The target is acylphosphatase from Thermococcus kodakarensis.

Target sequence: MKRVRAHLRIYGRVQGVGFRWSMSREARKLGVHGWVRNLPDGTVEAVIEGDPERVEALIGWAHQGPPLARVTRVEVKWEEPEGLEGFKVVG

Starting nanobody, numbered sequentially along its chain: QLQLVESGGGLVQAGGSMRLSCAASGSISRYLMGWHRQAPGKQRELVAAINRVYANYDDSVKGRFTISRDNTKNTVYLQMNSLKVEDTAVYYCARLKIEDGISEIYWGQGTQVTVSS

Backbone model:
């Protein structure tokens, strides 16, 4: 069915707390494709693609993150899907 | 302004069952709805979520808990079976909304669930 792509920026205490690893595990559990990386400003950037409701569920998880994370803001930009396969930690 | 009101919590023996309800002041049909829980001294954790098509569960409750919804009553339920002492927590209803480039969660007040051995 229709595939969507969300480009995320995640703010807070989100680096050095296992966020990227935990997100890759959740993405695989939900069947969502894409990638995640740390940015120099202390935020986490991700692109997630898949079924709309599964992508929505992963955005919901991003507000929680792993136990040591403290997420303060999640920005979402909808983009045209690229056909990504699998989920990768890319930096 | 959205209001989420949880009910159905209380004291139950291990092995027992309990059903939580979350009444929303507006339509829930287009949103990801969820239950989170927070045990004393621990971080709030996602328990289950449901949107129009899917329900998903934390591994610790899969097979024991069932999330469901009634869109005509704007109500979300959490049926909890085979309860364990470690399920003791305050349970919060949540709604996810993405608008104007921002994702936000709206929380209920919570309802206490206590599982005794």

All structures and effects described here come from computation, not from experiment.

Step 1 is G101N, in the nanobody's CDR3, and is predicted to leave binding about the same. Glycine and asparagine both form a backbone-to-backbone hydrogen bond with V76, on a target strand. Such a bond needs no particular side chain, which may explain the tolerance. The starting design remains the parent sequence, the best-ranked variant so far, on which the next step builds.

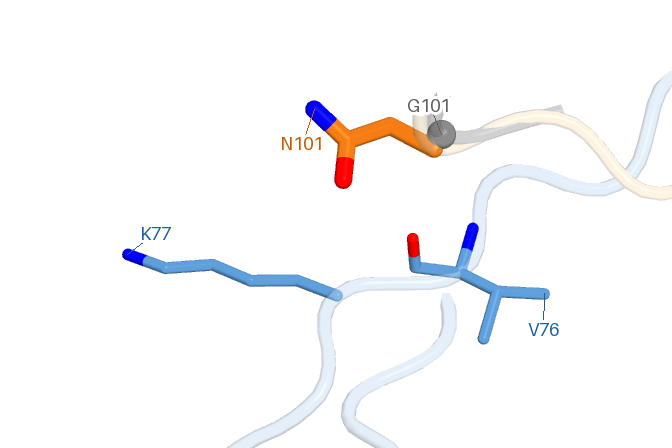
G101N beside target V76 and K77, with the old residue in gray, the new one in orange and the target's residues in blue. Here and below, any dashes link polar atoms that lie close in one sampled model; the description keeps to bonds found in a majority of the models.

In step 2, the CDR2 mutation Y54L is predicted to strengthen binding. Tyrosine lies against target D51, E53 and R54 and hydrogen-bonds to R54, whereas leucine keeps only the packing with R54. Meanwhile, binder framework residue L46 gains contact with target W61 and Q64, so the smaller side chain may let the nanobody settle better elsewhere. Y54L is carried forward.

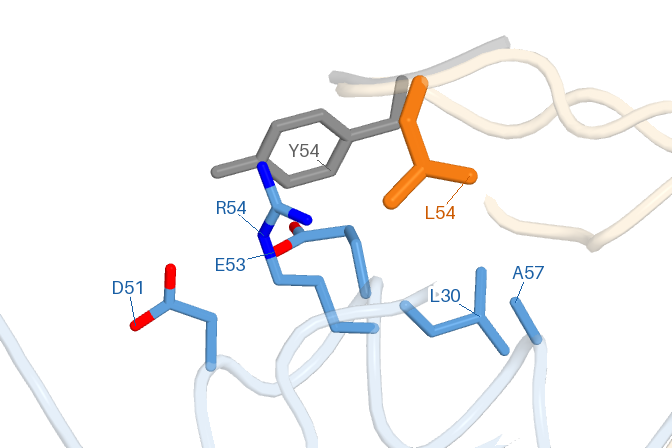
Y54L among target L30, D51, E53, R54 and A57.

Step 3, L32I+L96F, is predicted to weaken binding greatly. In CDR1, isoleucine still touches target E56 but loses leucine's backbone hydrogen bond to it and the contact with A57. In CDR3, phenylalanine extends from target G60 to H63. Both positions face the same helix, and either change of shape could disturb the fit. Neither is kept.

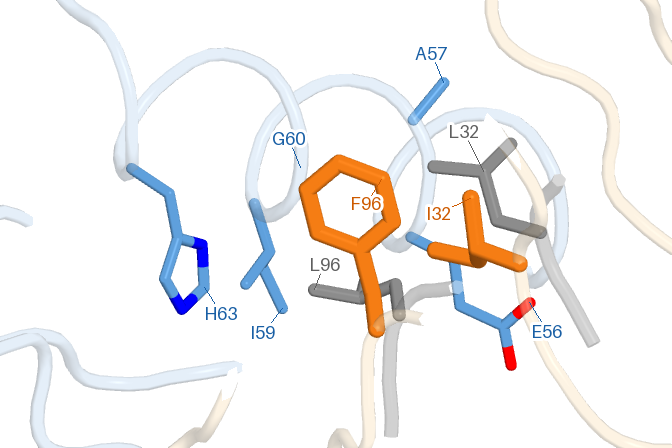
L32I+L96F against target E56, A57, G60 and H63.

A large loss of binding is predicted for step 4, I102Y+S103L, and the parent sequence stands. Binder position 102 only grazes the target strand with either residue. At 103, leucine keeps the backbone pairing with target V74 but gives up serine's packing there and its hydrogen bonding to H63. Replacing a small polar group with a larger nonpolar one is a plausible cause, though the pair does not isolate it.

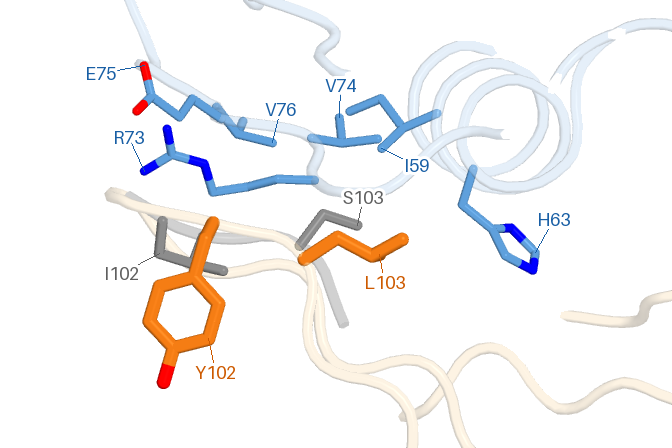
I102Y+S103L near target H63 and R73 through V76.

Step 5 introduces N56T+D100N, which is predicted to strengthen binding. In CDR2, asparagine hydrogen-bonds to target E26 and rests on L30, while threonine merely brushes L30. Binder position 100, in CDR3, has no stable partner before or after. The contacts do not explain the gain, and both mutations enter the parent sequence.

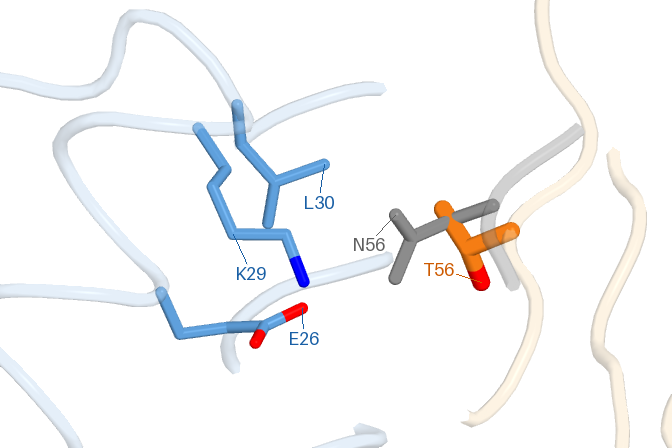
N56T beside target E26, K29 and L30.

With G101N+I102Y in step 6, predicted binding hardly moves, so the pair is not adopted. The backbone bond from binder position 101 to target V76 persists, and tyrosine skims the strand much as isoleucine does. Its tolerance here suggests that S103L is the more damaging mutation in step 4.

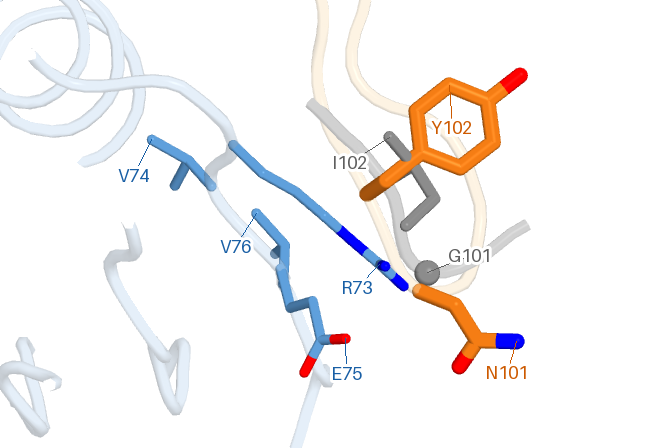
G101N+I102Y along target R73, V74, E75 and V76.

Step 7, L32Y+L96W, is predicted to weaken binding sharply and is discarded. Tyrosine replaces leucine's backbone hydrogen bond to target E56 with a side-chain bond and loses A57, while tryptophan adds target H63 to the contact with G60. Binder N51 also loses its bond to target E56. Aromatic rings may be too bulky where the binder lies close to this helix.

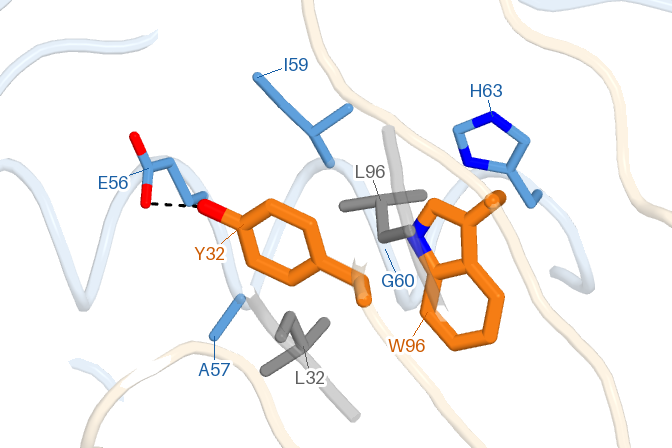
L32Y+L96W facing target E56, A57, G60 and H63.

For step 8, N51P+G101E, the prediction is much weaker binding. Binder N51, in CDR2, hydrogen-bonds to target E56 and the backbone of E53. Proline has no hydrogen-bond donor and keeps only the packing with E53. Glutamate preserves the backbone bond to target V76 and adds contact with K77, making proline the likelier culprit. Both are dropped.

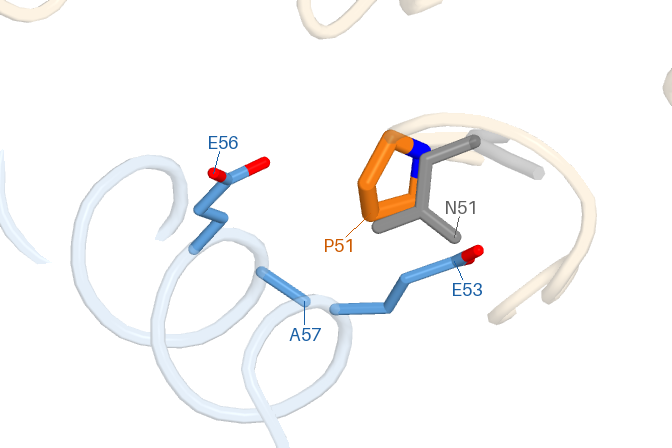
N51P next to target E53, E56 and A57.

Step 9 combines L32Y+G101V and is predicted to weaken binding, leaving the parent sequence in place. Tyrosine reaches further along the target helix to G60, but the backbone bond to E56 disappears. Valine loses glycine's backbone pairing with target V76. Either loss could account for the result.

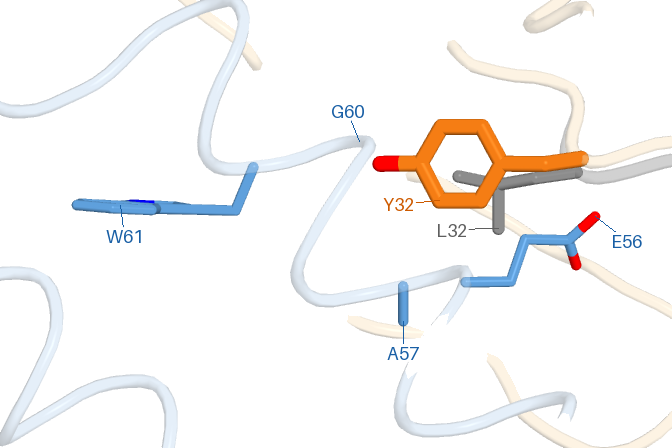
L32Y against target E56, A57, G60 and W61.

R52Y+S103G, step 10, is predicted to weaken binding severely and is rejected. In the parent sequence, R52 of CDR2 forms a salt bridge with target E53, and S103 hydrogen-bonds to target H63. The mutations remove both the charge and the hydroxyl, but the variant cannot be placed reliably on the target, so its contacts are unknown.

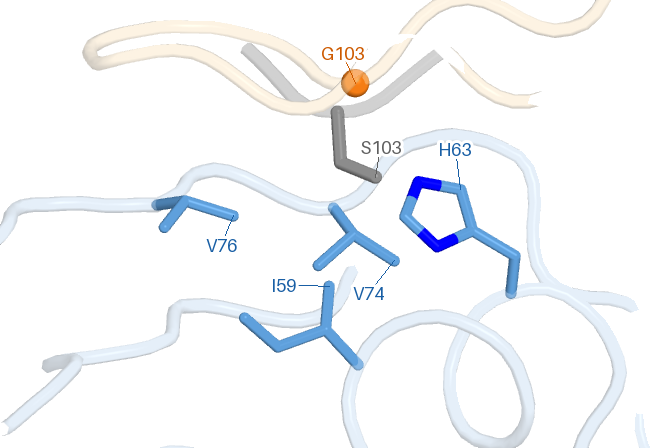
S103G with target I59, H63, V74 and V76.

Step 11, I102F+S103G, leaves predicted binding essentially level. Glycine retains the backbone bond to target V74 while losing H63, and phenylalanine settles against target R73, which isoleucine scarcely reaches. Serine is therefore dispensable in this setting, perhaps because the ring compensates. The parent sequence is unchanged.

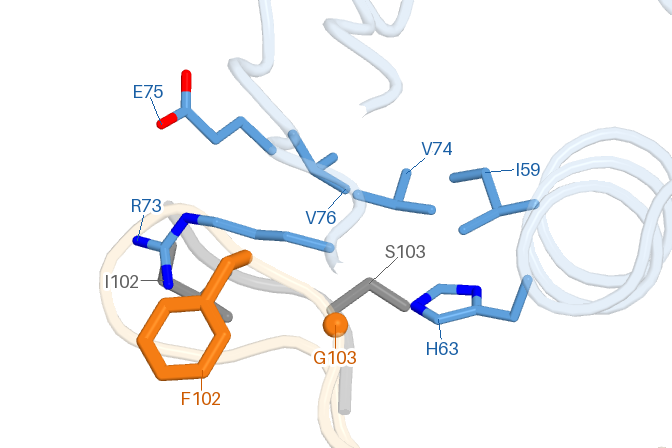
I102F+S103G near target H63, R73 and V74.

In step 12, V53K+S103Y is predicted to weaken binding drastically and is set aside. Binder V53, in CDR2, originally rests against target E53, and S103 sits between target H63 and V74. No dependable bound arrangement emerges for the variant. Lysine might seem to suit a neighboring glutamate, and tyrosine may crowd the serine's site, but their effects cannot be separated.

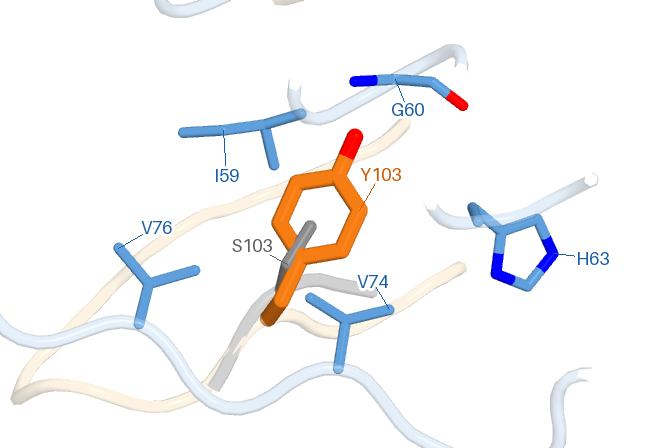
S103Y among target I59, G60, H63, V74 and V76.

Predicted binding falls steeply in step 13, V53D+I98L, and neither mutation is retained. Aspartate trades valine's packing with target E53 for a backbone hydrogen bond, bringing like charges close. In CDR3, I98 contacts the hydrophobic target residues I59, V76 and W78. Leucine instead lies against E56 and I59 and holds W78 through a backbone bond. Charge repulsion and poorer hydrophobic fit are both reasonable explanations.

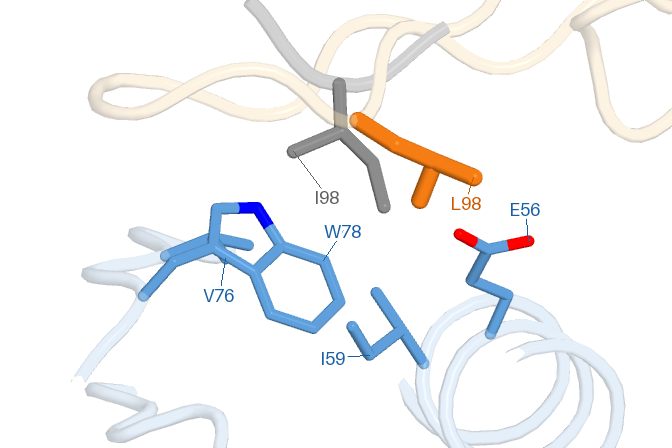
I98L beside target E56, I59, V76 and W78.

Step 14 makes I102W+E104N, with no appreciable change in predicted binding. Tryptophan spreads over target Y11, R73, V74 and E75, where isoleucine makes little contact, and binder position 104 stays at the fringe of target H63. A broader contact need not be a more favorable one, and the parent sequence stays.

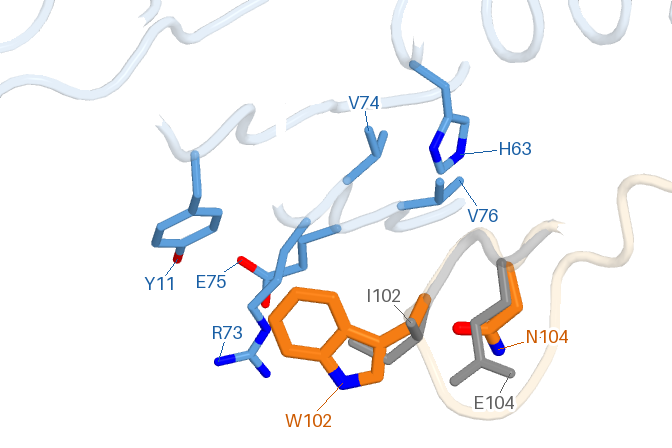
I102W+E104N with target Y11, H63, R73, V74 and E75.

L96F+I98Y in step 15 is predicted to weaken binding greatly and is not kept. Phenylalanine again adds target H63 to its contact with G60. Tyrosine makes hydrogen bonds involving target G60 and W78 but loses isoleucine's packing with V76 and W78. New polar contacts may be a poor exchange for covering that hydrophobic patch, although the ring at binder position 96 could also be responsible.

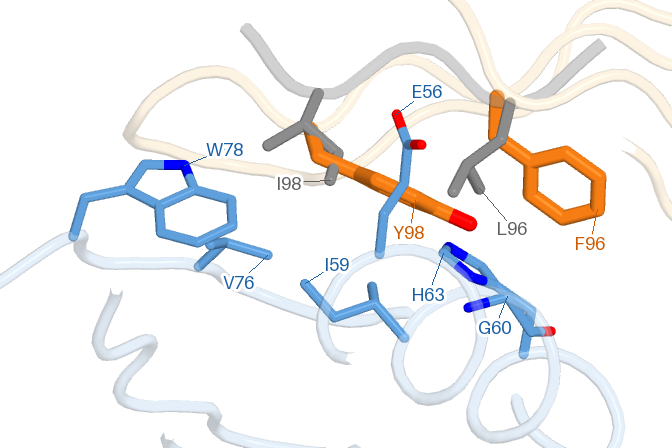
L96F+I98Y facing target I59, G60, H63, V76 and W78.

Step 16, N51D+S103N, brings a large predicted weakening, and the parent sequence holds. The variant has no trustworthy placement, so only the old contacts offer clues. Aspartate would put a negative charge where binder N51 hydrogen-bonds to the acidic target E56. Asparagine would need more room than serine beside target H63.

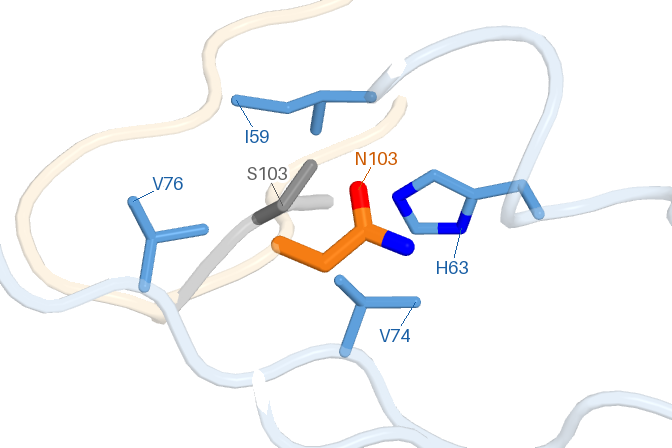
S103N laid onto the parent sequence's pose, near target I59, H63, V74 and V76.

Much weaker binding is predicted for G101L+S103I in step 17, so both are dropped. Leucine maintains the backbone bond to target V76. Isoleucine touches target H63, V74 and V76 but loses serine's hydrogen bond to H63 and the backbone pairing with V74. Its branched side chain may push CDR3 off the strand, consistent with the poor showing of each variant that enlarges binder position 103.

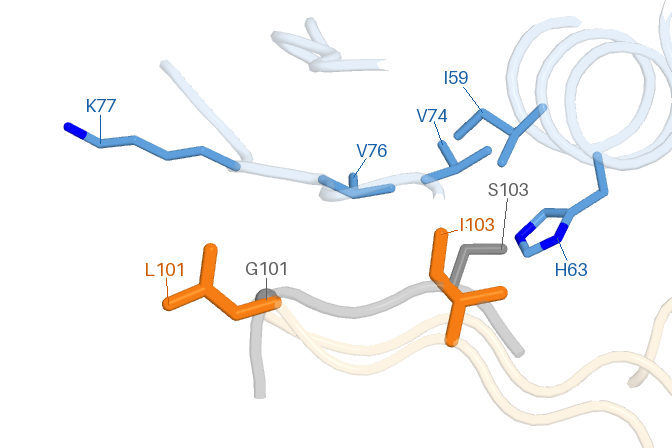
G101L+S103I along target H63, V74, V76 and K77.

Step 18, L54Y+I98N, is predicted to weaken binding severely and is discarded. The variant cannot be positioned with confidence. Tyrosine replaces the leucine resting on target R54, but the starting design accommodates that same tyrosine. Suspicion therefore falls mainly on the polar asparagine, which would face the hydrophobic target I59, V76 and W78.

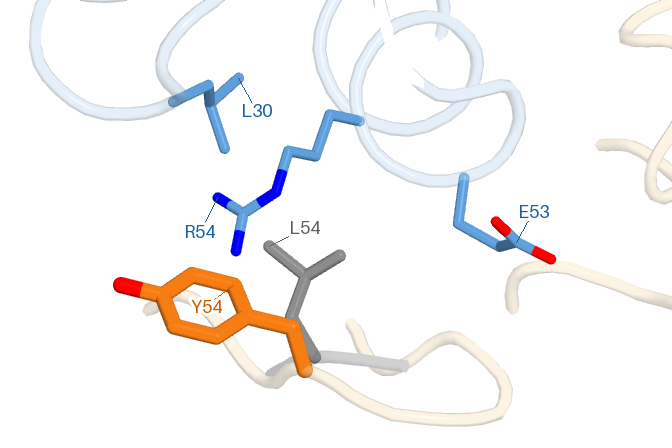
L54Y laid onto the parent sequence's pose, beside target L30, E53 and R54.

In step 19, R52S+I105W is predicted to strengthen binding, and both mutations are adopted. Serine gives up arginine's salt bridge and packing with target E53. In CDR3, isoleucine touches only target H63, whereas tryptophan covers G60 and H63 and hydrogen-bonds to the G60 backbone. Glycine leaves a helix surface open, which could suit a flat ring bearing an NH donor. That is a plausible source of the gain, though neither mutation is tested alone.

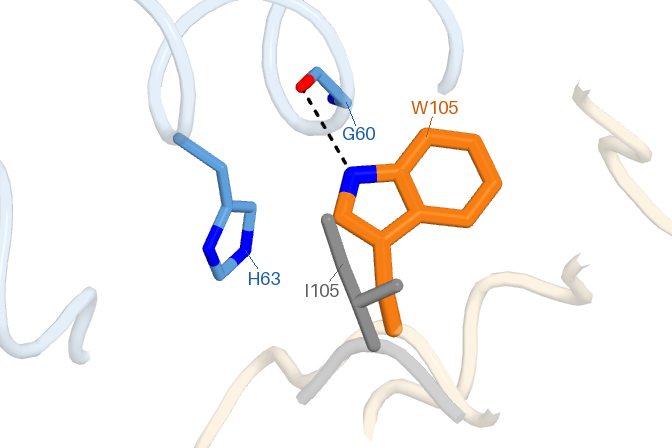
I105W against target G60 and H63.

The best design in the series carries R52S+Y54L+N56T+D100N+I105W. It is predicted to bind far more strongly than the start, and its interface is modelled with confidence.

Final sequence: QLQLVESGGGLVQAGGSMRLSCAASGSISRYLMGWHRQAPGKQRELVAAINSVLATYDDSVKGRFTISRDNTKNTVYLQMNSLKVEDTAVYYCARLKIENGISEWYWGQGTQVTVSS

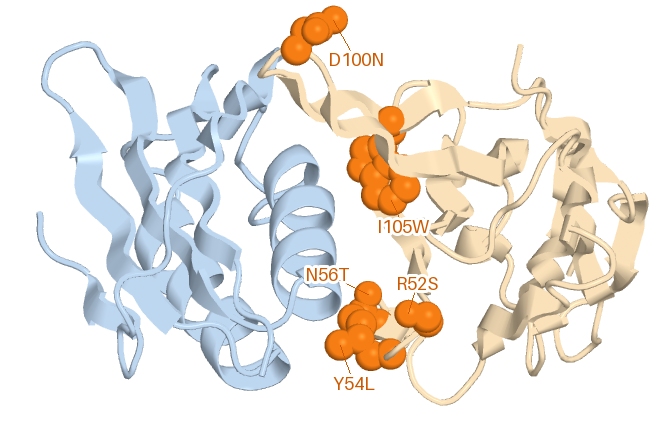
The final complex, with the target in pale blue, the binder in pale orange and the side chains that differ from the start as orange spheres.

The predictions favor a binder that fits closely along the target helix from E53 to Q64 while pairing CDR3 with the neighboring strand. Along the helix, they favor leucines at binder positions 32, 54 and 96, a neutral hydrogen-bond donor at 51 facing target E53 and E56, and tryptophan at 105, tested together with serine at 52. Binder I98 suits the hydrophobic patch of target I59, V76 and W78. The backbones of binder positions 101 and 103 pair with target V76 and V74, and 103 is best kept small, with serine also reaching target H63. Binder framework residues Q43, L46 and D59 add polar contacts to target R70, Q64 and R25, respectively, while binder position 102 accepts aromatic rings without clear benefit.

Because most mutations come in pairs, the cautions are inferences. The predictions argue against aromatic bulk at binder positions 32 and 96, anything larger than serine at 103, replacing I98 or N51, and placing acidic side chains beside target E53 and E56.